A tryptophan on a helix of DNA damage-inducible protein I, from Morganellaceae, marks the site where this antibody Fv is modelled to bind, beside a run of glutamates and a neighbouring strand. All structures and outcomes here are computed by a structure prediction model, and real binding may differ.

Target sequence: MLRIEILFDKNALQKPTDVMLHALEAEIQRKLSPQYPDMVTRVAFSSSQRINISGTKLTQDKARIEEILEEIWQDDGWLPEQNLED

Starting antibody: VH: QVQLVQSGAEVKKPGASVKVSCKASGYFFTFYKIHWVRQAPGQGLEWMGYIDPWDGDTSYHQNFKDRVTMTRDTSISTAYMELSRLRSDDTAVYYCARQGFLEEYDWVMRIWGQGTTVTVSS VL: DIVMSQSPSSLSASVGDRVTITCKSSQSIYDSDAGDDLLAWYQQKPGKSPKLLIYWAIARFSGVPDRFSGSGSGTDFTLTISSLQPEDFATYYCQQGYSGRTFGQGTKLEIK

Modelled complex:
Amino acid sequence: MLRIEILFDKNALQKPTDVMLHALEAEIQRKLSPQYPDMVTRVAFSSSQRINISGTKLTQDKARIEEILEEIWQDDGWLPEQNLED
Amino acid sequence: QVQLVQSGAEVKKPGASVKVSCKASGYFFTFYKIHWVRQAPGQGLEWMGYIDPWDGDTSYHQNFKDRVTMTRDTSISTAYMELSRLRSDDTAVYYCARQGFLEEYDWVMRIWGQGTTVTVSS
Amino acid sequence: DIVMSQSPSSLSASVGDRVTITCKSSQSIYDSDAGDDLLAWYQQKPGKSPKLLIYWAIARFSGVPDRFSGSGSGTDFTLTISSLQPEDFATYYCQQGYSGRTFGQGTKLEIK
Repeated sequence: MLRIEILFDKNALQKPTDVMLHALEAEIQRKLSPQYPDMVTRVAFSSSQRINISGTKLTQDKARIEEILEEIWQDDGWLPEQNLED
Repeated sequence: QVQLVQSGAEVKKPGASVKVSCKASGYFFTFYKIHWVRQAPGQGLEWMGYIDPWDGDTSYHQNFKDRVTMTRDTSISTAYMELSRLRSDDTAVYYCARQGFLEEYDWVMRIWGQGTTVTVSS
Repeated sequence: DIVMSQSPSSLSASVGDRVTITCKSSQSIYDSDAGDDLLAWYQQKPGKSPKLLIYWAIARFSGVPDRFSGSGSGTDFTLTISSLQPEDFATYYCQQGYSGRTFGQGTKLEIK
């Protein structure tokens, strides 16, 4: 069973809003649940910053999941505004 | 869009120091280690070390540990590499590179800066 | 340091050829906790930054054409290009991440 936990430091200068946390979790479920219908996710604030993925052992699956998560993670719709030159 | 943008070319004399900057954008800066890799003209790639922007922890290759300092400023999402006591054989292109997304991917250099040419000549 | 030895140092080939490049490490780079070999392959064109092709010895990075494949384990690794294209003429580097980071010396792939 695929398990994904993403924890943001509640005291960090760069952190998502509560709305962004829920949006991130929903997008993770949307992208991955077709292949992992029993997956469990937790996206929350905590006293520390952490990303944990477990429940997959195959190299191809591990790599595919990590790349999908990075794609979602880098969606600028929930990232803090930065100096992004066009 | 994730990118690493490095400072411009430098010309230095032997014995001087150089400090190269690497400004990150498009991602949460503190989640990813930043590596520094250099390439002398016509030569291969040489790993110098990394910094963890979360706490500023560093790991330096032994060939550089006496002369290199890696730092970061999280408020502007920027990493720095300073190399002191420059020699002519330090002439190279210096790259910053960001690791993969997860901790177990901290050894994979997935996103690269454009490189900074440092020329050391008397 | 773990030494990464690439072979050959240079190679001439024609478009459409199958090309193999080998990389040998001075000790095993298999990480039993990860369950994978900590080996990556990069492509670098003149005047450009390196680009990631393969990691975990066999995993193709997103956007890399399927003509690129990685194989091997432990100390012996291979990058294969199944049908060489004009844009594949570049220098290729392997890199280990088991203990520090070390690159192979590079393999220059030239048009014949």

Heavy- and light-chain residues carry the prefixes H: and L:, while target residues have none. Numbering is sequential along each chain. Each variant is built on and compared with the reference, the best design so far.

Q: What does H:Arg110Lys, in CDR-H3, do to the starting antibody?

A: Predicted affinity is about the same, so arginine stays. Arginine forms salt bridges with Glu66 and Glu70, whereas lysine reaches only Glu66. Keeping a positive charge by this acidic helix may be enough.

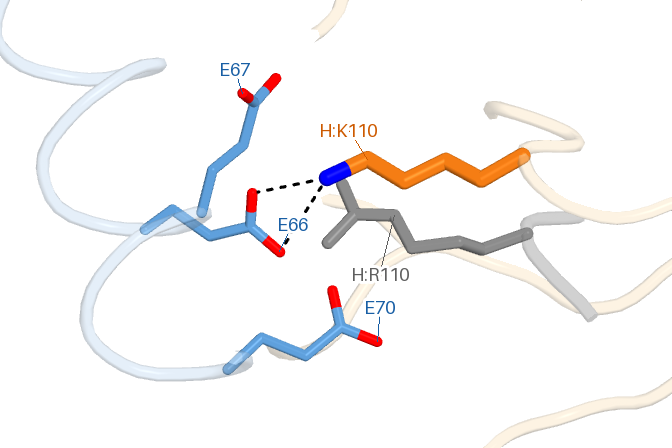
H:Arg110Lys, with the old side chain in gray, the new one in orange and the target's Glu66, Glu67 and Glu70 in blue. In every panel, a dashed line is a polar contact in that particular model; a bond that most other predictions lack is treated as absent in the text.

Q: How does H:Trp54Tyr + H:Tyr105Ser fare?

A: Predicted affinity increases greatly, and this becomes the reference. In CDR-H2, tyrosine keeps tryptophan's contact with Gln49 and adds packing and a hydrogen bond to Asp9. In CDR-H3, H:Tyr105 lies against Glu66 and bonds to the Lys62 backbone, while serine hydrogen-bonds to Glu66. Both new hydroxyls suit acidic partners, but their contributions cannot be separated.

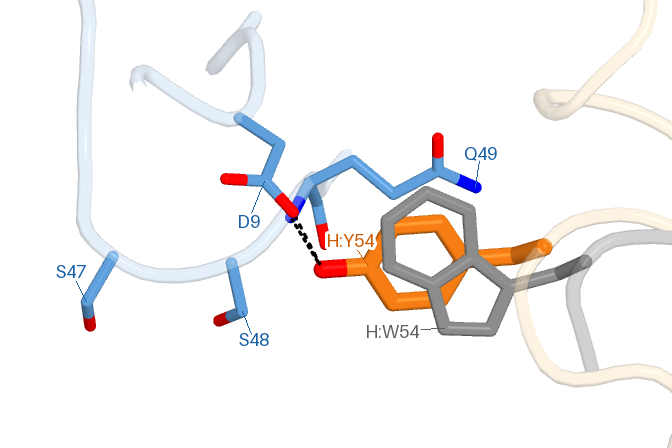
H:Trp54Tyr beside Asp9, Ser47, Ser48 and Gln49.

Q: What follows from H:Arg110Asn + L:Ser62Glu?

A: Predicted affinity is lower, and the pair is dropped. Asparagine gives up the salt bridges that arginine now makes with Glu66, Glu67 and Glu70. In CDR-L2, glutamate touches Glu67 as serine does, but brings negative charge close to it and to Glu71. Both lost attraction and added repulsion could contribute.

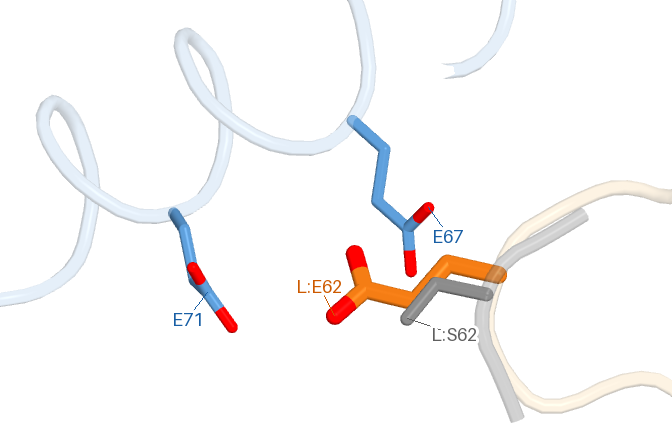
L:Ser62Glu beside Glu67 and Glu71.

Q: What is the effect of H:Ser105Arg?

A: It is predicted to diminish binding, so serine remains. Its hydrogen bond to Glu66 gives way to an arginine with no stable partner, and H:Arg110 loses its bridges to Glu67 and Glu70. Even near an acidic surface, positive charge apparently needs suitable placement.

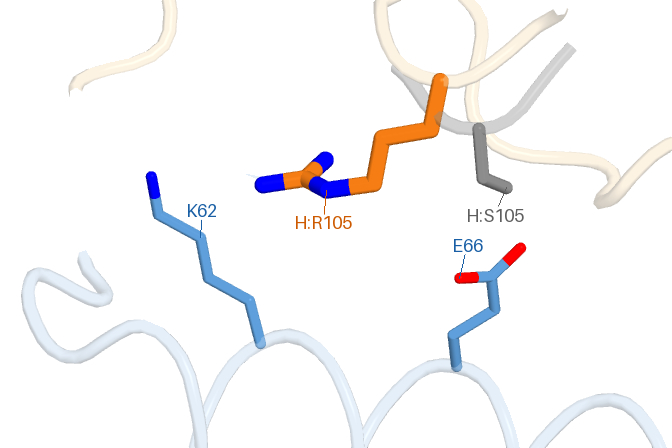
H:Ser105Arg with Lys62 and Glu66.

Q: How does H:Tyr32Phe, in CDR-H1, compare with the reference?

A: Predicted affinity is higher, and the substitution is carried forward. Both rings rest on Ile51 and Trp73, though phenylalanine lacks tyrosine's hydrogen bond to Trp73. This hydrophobic patch seems to prefer a ring without a polar hydroxyl.

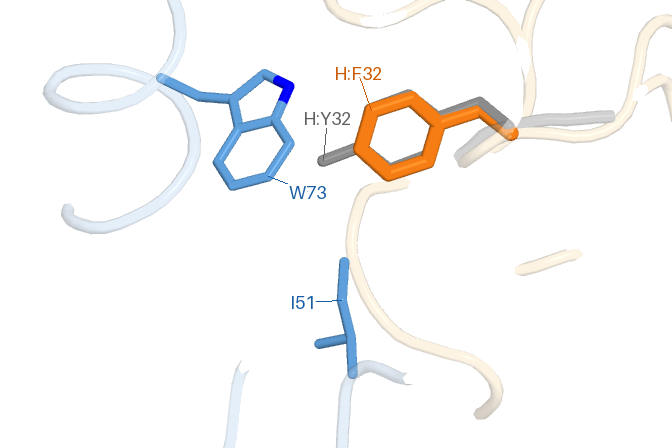
H:Tyr32Phe with Ile51 and Trp73.

Q: What happens with H:Arg98Tyr + L:Ser62Arg?

A: Predicted affinity decreases sharply, and the reference stands. The salt bridge from H:Arg98 to Glu70 is replaced by hydrogen bonds to Glu70 and Gln74. L:Arg62 keeps a backbone bond to Glu67, loses serine's side-chain bond and touches Glu71 and Gln74. The missing salt bridge is a plausible cause, though neither substitution is tested alone.

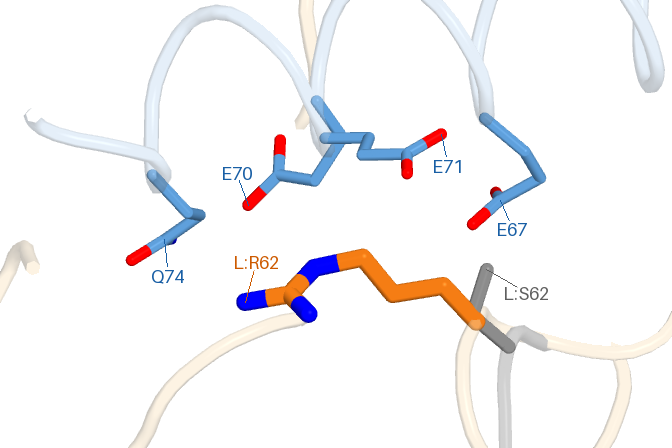
L:Ser62Arg near Glu67, Glu70, Glu71 and Gln74.

Q: What does H:Arg110Lys do in the current reference?

A: Predicted affinity hardly changes, and arginine is retained. Lysine loses some packing against Glu70 but bridges the same three glutamates, again suggesting that charge matters more here than shape.

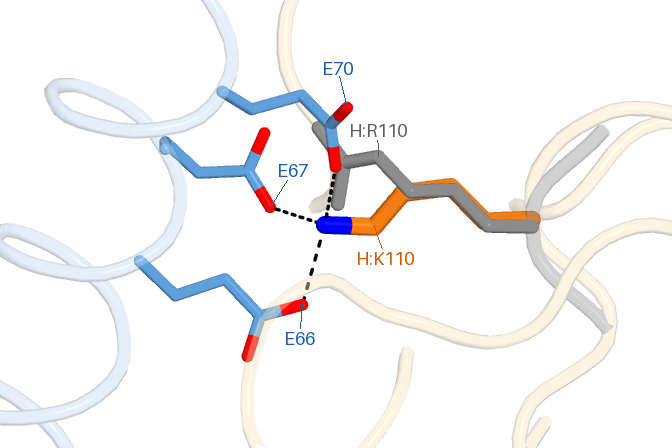
H:Arg110Lys with Glu66, Glu67 and Glu70.

Q: What comes of H:Gly26Ala + H:Glu104Gln?

A: The pair is predicted to boost binding and joins the reference. H:Glu104 forms a salt bridge with Lys62, whereas glutamine hydrogen-bonds to Asn52 and the Ile53 backbone. An amide, able to both donate and accept, may suit that strand. Glycine only grazes Trp73, Gln74 and Leu79, and alanine makes no lasting contact, but it could still contribute indirectly.

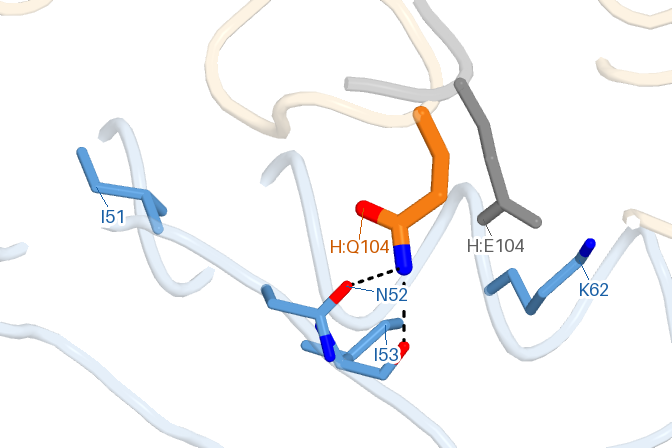
H:Glu104Gln with Ile51, Asn52, Ile53 and Lys62.

Q: How does H:Tyr54Ile + H:Phe101Ser turn out?

A: By the model, this variant is less likely to bind, and it is set aside. Isoleucine keeps Gln49 but loses Asp9. H:Phe101 spans Ile51, Glu66, Leu69, Glu70 and Trp73; serine hydrogen-bonds to the helix but packs against only Leu69 and Glu70. Those polar bonds may be a poor substitute for a buried ring.

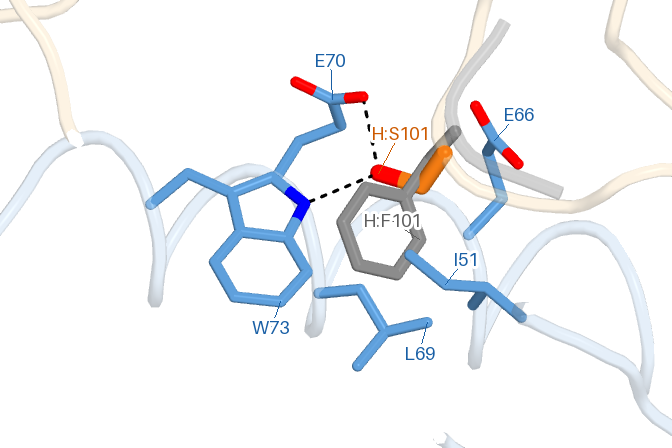
H:Phe101Ser among Ile51, Glu66, Leu69, Glu70 and Trp73.

Q: What about H:Tyr54Asn + H:Leu102Phe?

A: Predicted affinity stays roughly level, so the reference is unchanged. Asparagine also keeps Gln49 and loses Asp9. Phenylalanine extends leucine's contacts with Ile53 and Glu66 to Ile51, Asn52, Ile65 and Leu69. A loss and a gain may cancel, or both may be small.

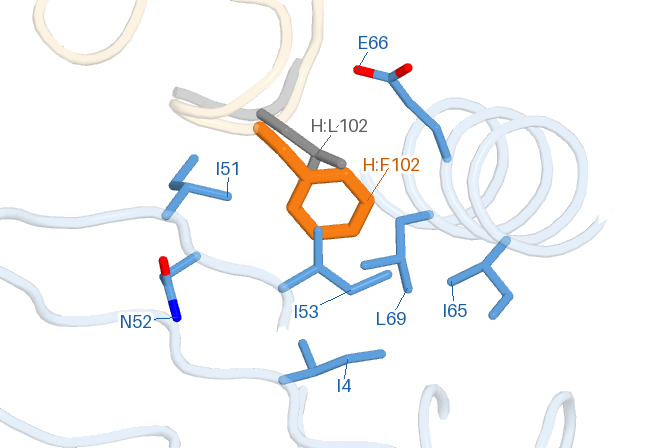
H:Leu102Phe among Ile4, Ile51, Asn52, Ile53, Ile65, Glu66 and Leu69.

Q: What does L:Ala59Val, in CDR-L2, do?

A: Predicted affinity decreases, and alanine stays. Valine sits against Ala63, which alanine only brushes, but H:Glu103 loses its packing and salt bridge with Arg50. The local contact does not explain the result; the extra bulk may shift the antibody.

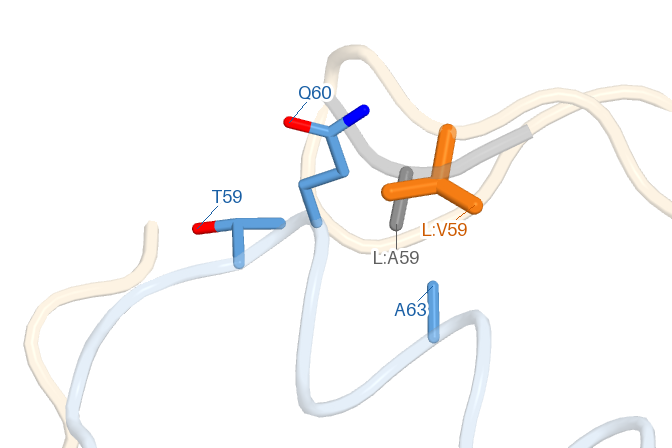
L:Ala59Val near Thr59, Gln60 and Ala63.

Q: How does H:Phe32Leu fare?

A: Predicted affinity is much lower, so phenylalanine is kept. Leucine loses Ile51 and scarcely reaches Trp73, and H:Val2 comes away from Gln74. Since tyrosine and phenylalanine both cover this patch, it seems to need the reach and flat face of a ring.

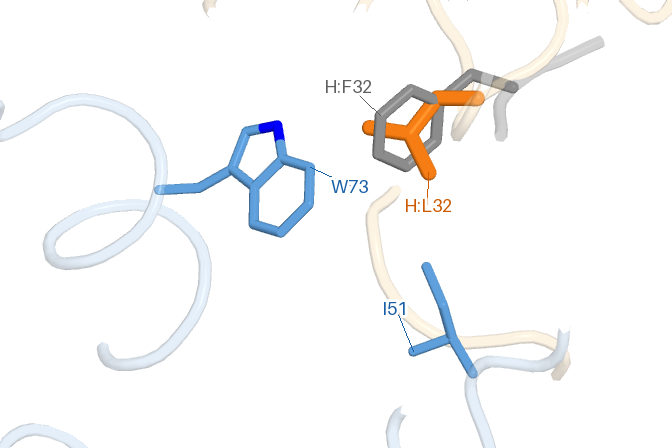
H:Phe32Leu with Ile51 and Trp73.

Q: What is the effect of L:Ile58Tyr, in CDR-L2?

A: The model makes this variant less likely to bind, and isoleucine remains. Isoleucine contacts both Thr59 and Gln60, tyrosine only Thr59. Distant heavy-chain contacts also rearrange, suggesting that the larger side chain disturbs the overall fit.

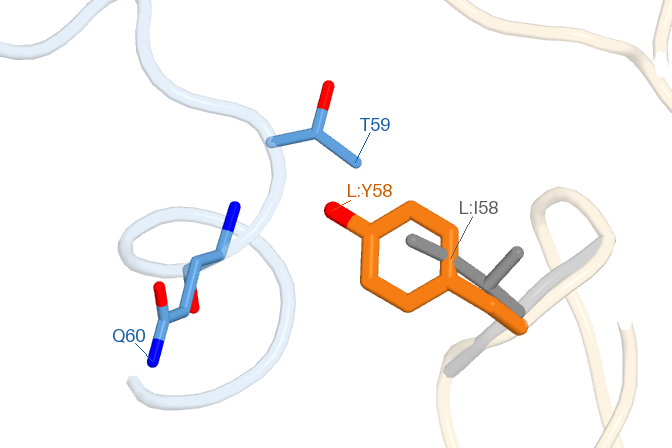
L:Ile58Tyr by Thr59 and Gln60, with the old binder overlaid on the new pose.

Q: What results from H:Gly100Lys + H:Phe101Lys, both in CDR-H3?

A: The pair is predicted to diminish binding greatly and is not kept. H:Lys100 bridges Glu66 and Glu67, where glycine makes almost no contact. H:Lys101, however, loses all of the ring's packing and retains only the backbone bond to Glu66. New salt bridges apparently cannot make up for uncovering the hydrophobic patch.

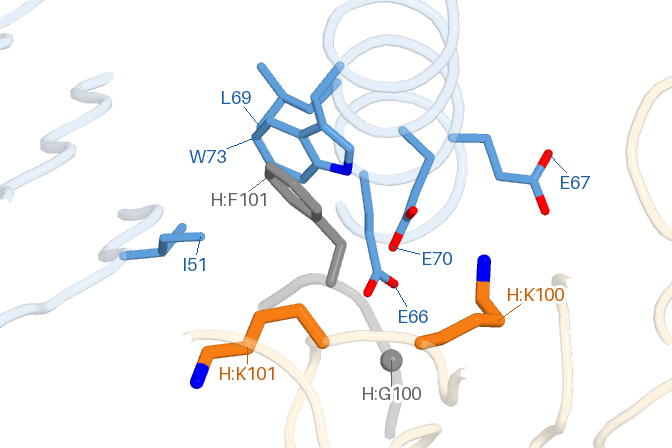
H:Gly100Lys + H:Phe101Lys with Ile51, Glu66, Glu67, Leu69, Glu70 and Trp73.

Q: How does H:Tyr54Met + L:Asp36Thr compare?

A: Predicted affinity is lower, and the reference holds. Methionine touches Gln49 but loses Asp9. In CDR-L1, threonine preserves aspartate's hydrogen bond to Thr59 but not its salt bridge with Lys62. Either loss could be responsible.

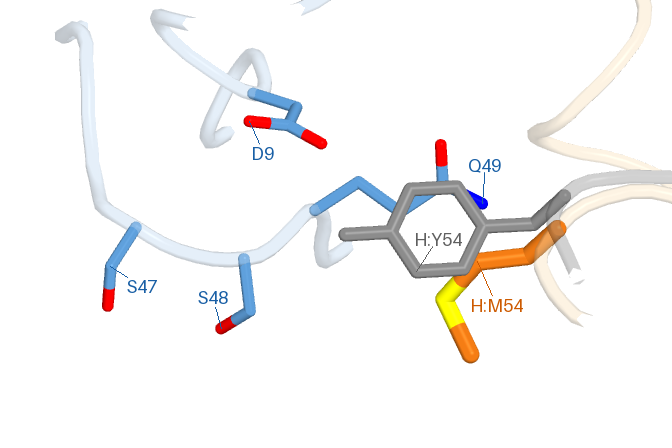
H:Tyr54Met beside Asp9, Ser47, Ser48 and Gln49.

Q: What happens with H:Phe32Leu + L:Ile58Tyr?

A: Predicted affinity decreases steeply, and neither is adopted. Leucine again loses the ring's packing on Ile51 and Trp73. Tyrosine no longer packs against Gln60, although here it hydrogen-bonds to the Thr59 and Gln60 backbone. Each substitution is unfavorable alone, and those results suggest that leucine costs more.

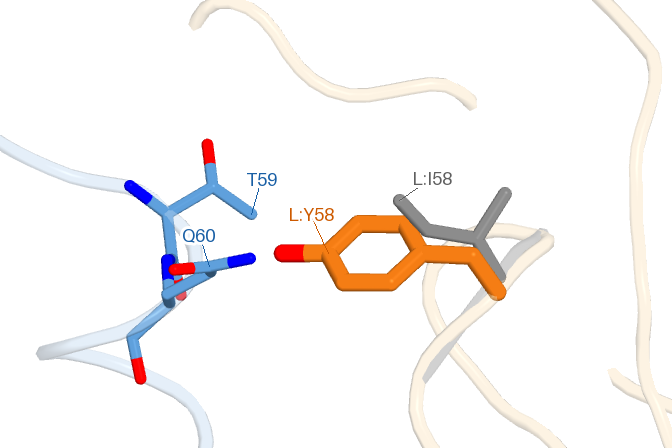
L:Ile58Tyr with Thr59 and Gln60, the old binder superimposed on the new pose.

The best design overall carries H:Gly26Ala + H:Tyr32Phe + H:Trp54Tyr + H:Glu104Gln + H:Tyr105Ser. Its predicted affinity is far higher than that of the starting antibody, and its interface is modelled with confidence.

Final antibody: VH: QVQLVQSGAEVKKPGASVKVSCKASAYFFTFFKIHWVRQAPGQGLEWMGYIDPYDGDTSYHQNFKDRVTMTRDTSISTAYMELSRLRSDDTAVYYCARQGFLEQSDWVMRIWGQGTTVTVSS VL: DIVMSQSPSSLSASVGDRVTITCKSSQSIYDSDAGDDLLAWYQQKPGKSPKLLIYWAIARFSGVPDRFSGSGSGTDFTLTISSLQPEDFATYYCQQGYSGRTFGQGTKLEIK

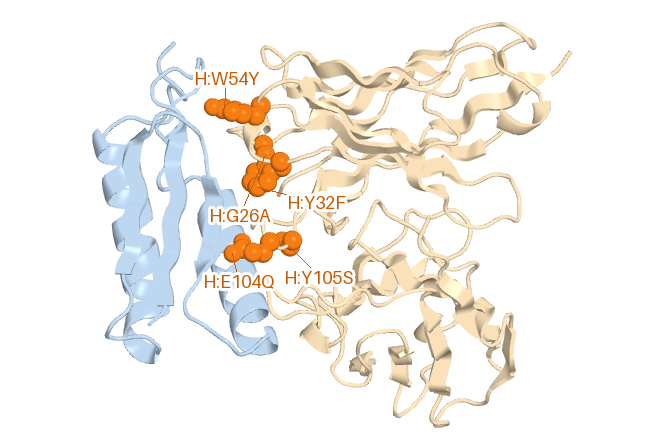
The final complex, with the target in pale blue, the antibody in pale orange and side chains that differ from the start as orange spheres.

For this target, the predictions favor aromatic rings over Trp73 and Ile51. H:Phe31, H:Phe32 and H:Phe101 each touch both, while H:Phe28 covers Trp73, Trp78 and Phe8. The clearest evidence is at H:32, where phenylalanine ranks above tyrosine and far above leucine.

Along the acidic helix, they favor positive charge at particular places: H:Arg98 opposite Glu70, and arginine or lysine at H:110. Around this core, the preferred design has polar partners, with H:Tyr54 at Asp9, H:Ser105 at Glu66, H:Gln104 at Asn52 and Ile53, and L:Asp36 at Lys62. Support for H:Arg98, H:Phe101 and most of these polar residues comes from paired substitutions, so it is less certain.

By the model, the things to avoid are polar or charged replacements for H:Phe101, loss of the ring at H:32, arginine at H:105, a more negative surface facing the glutamates, and added bulk at L:58 and L:59, where isoleucine and alanine are preferred.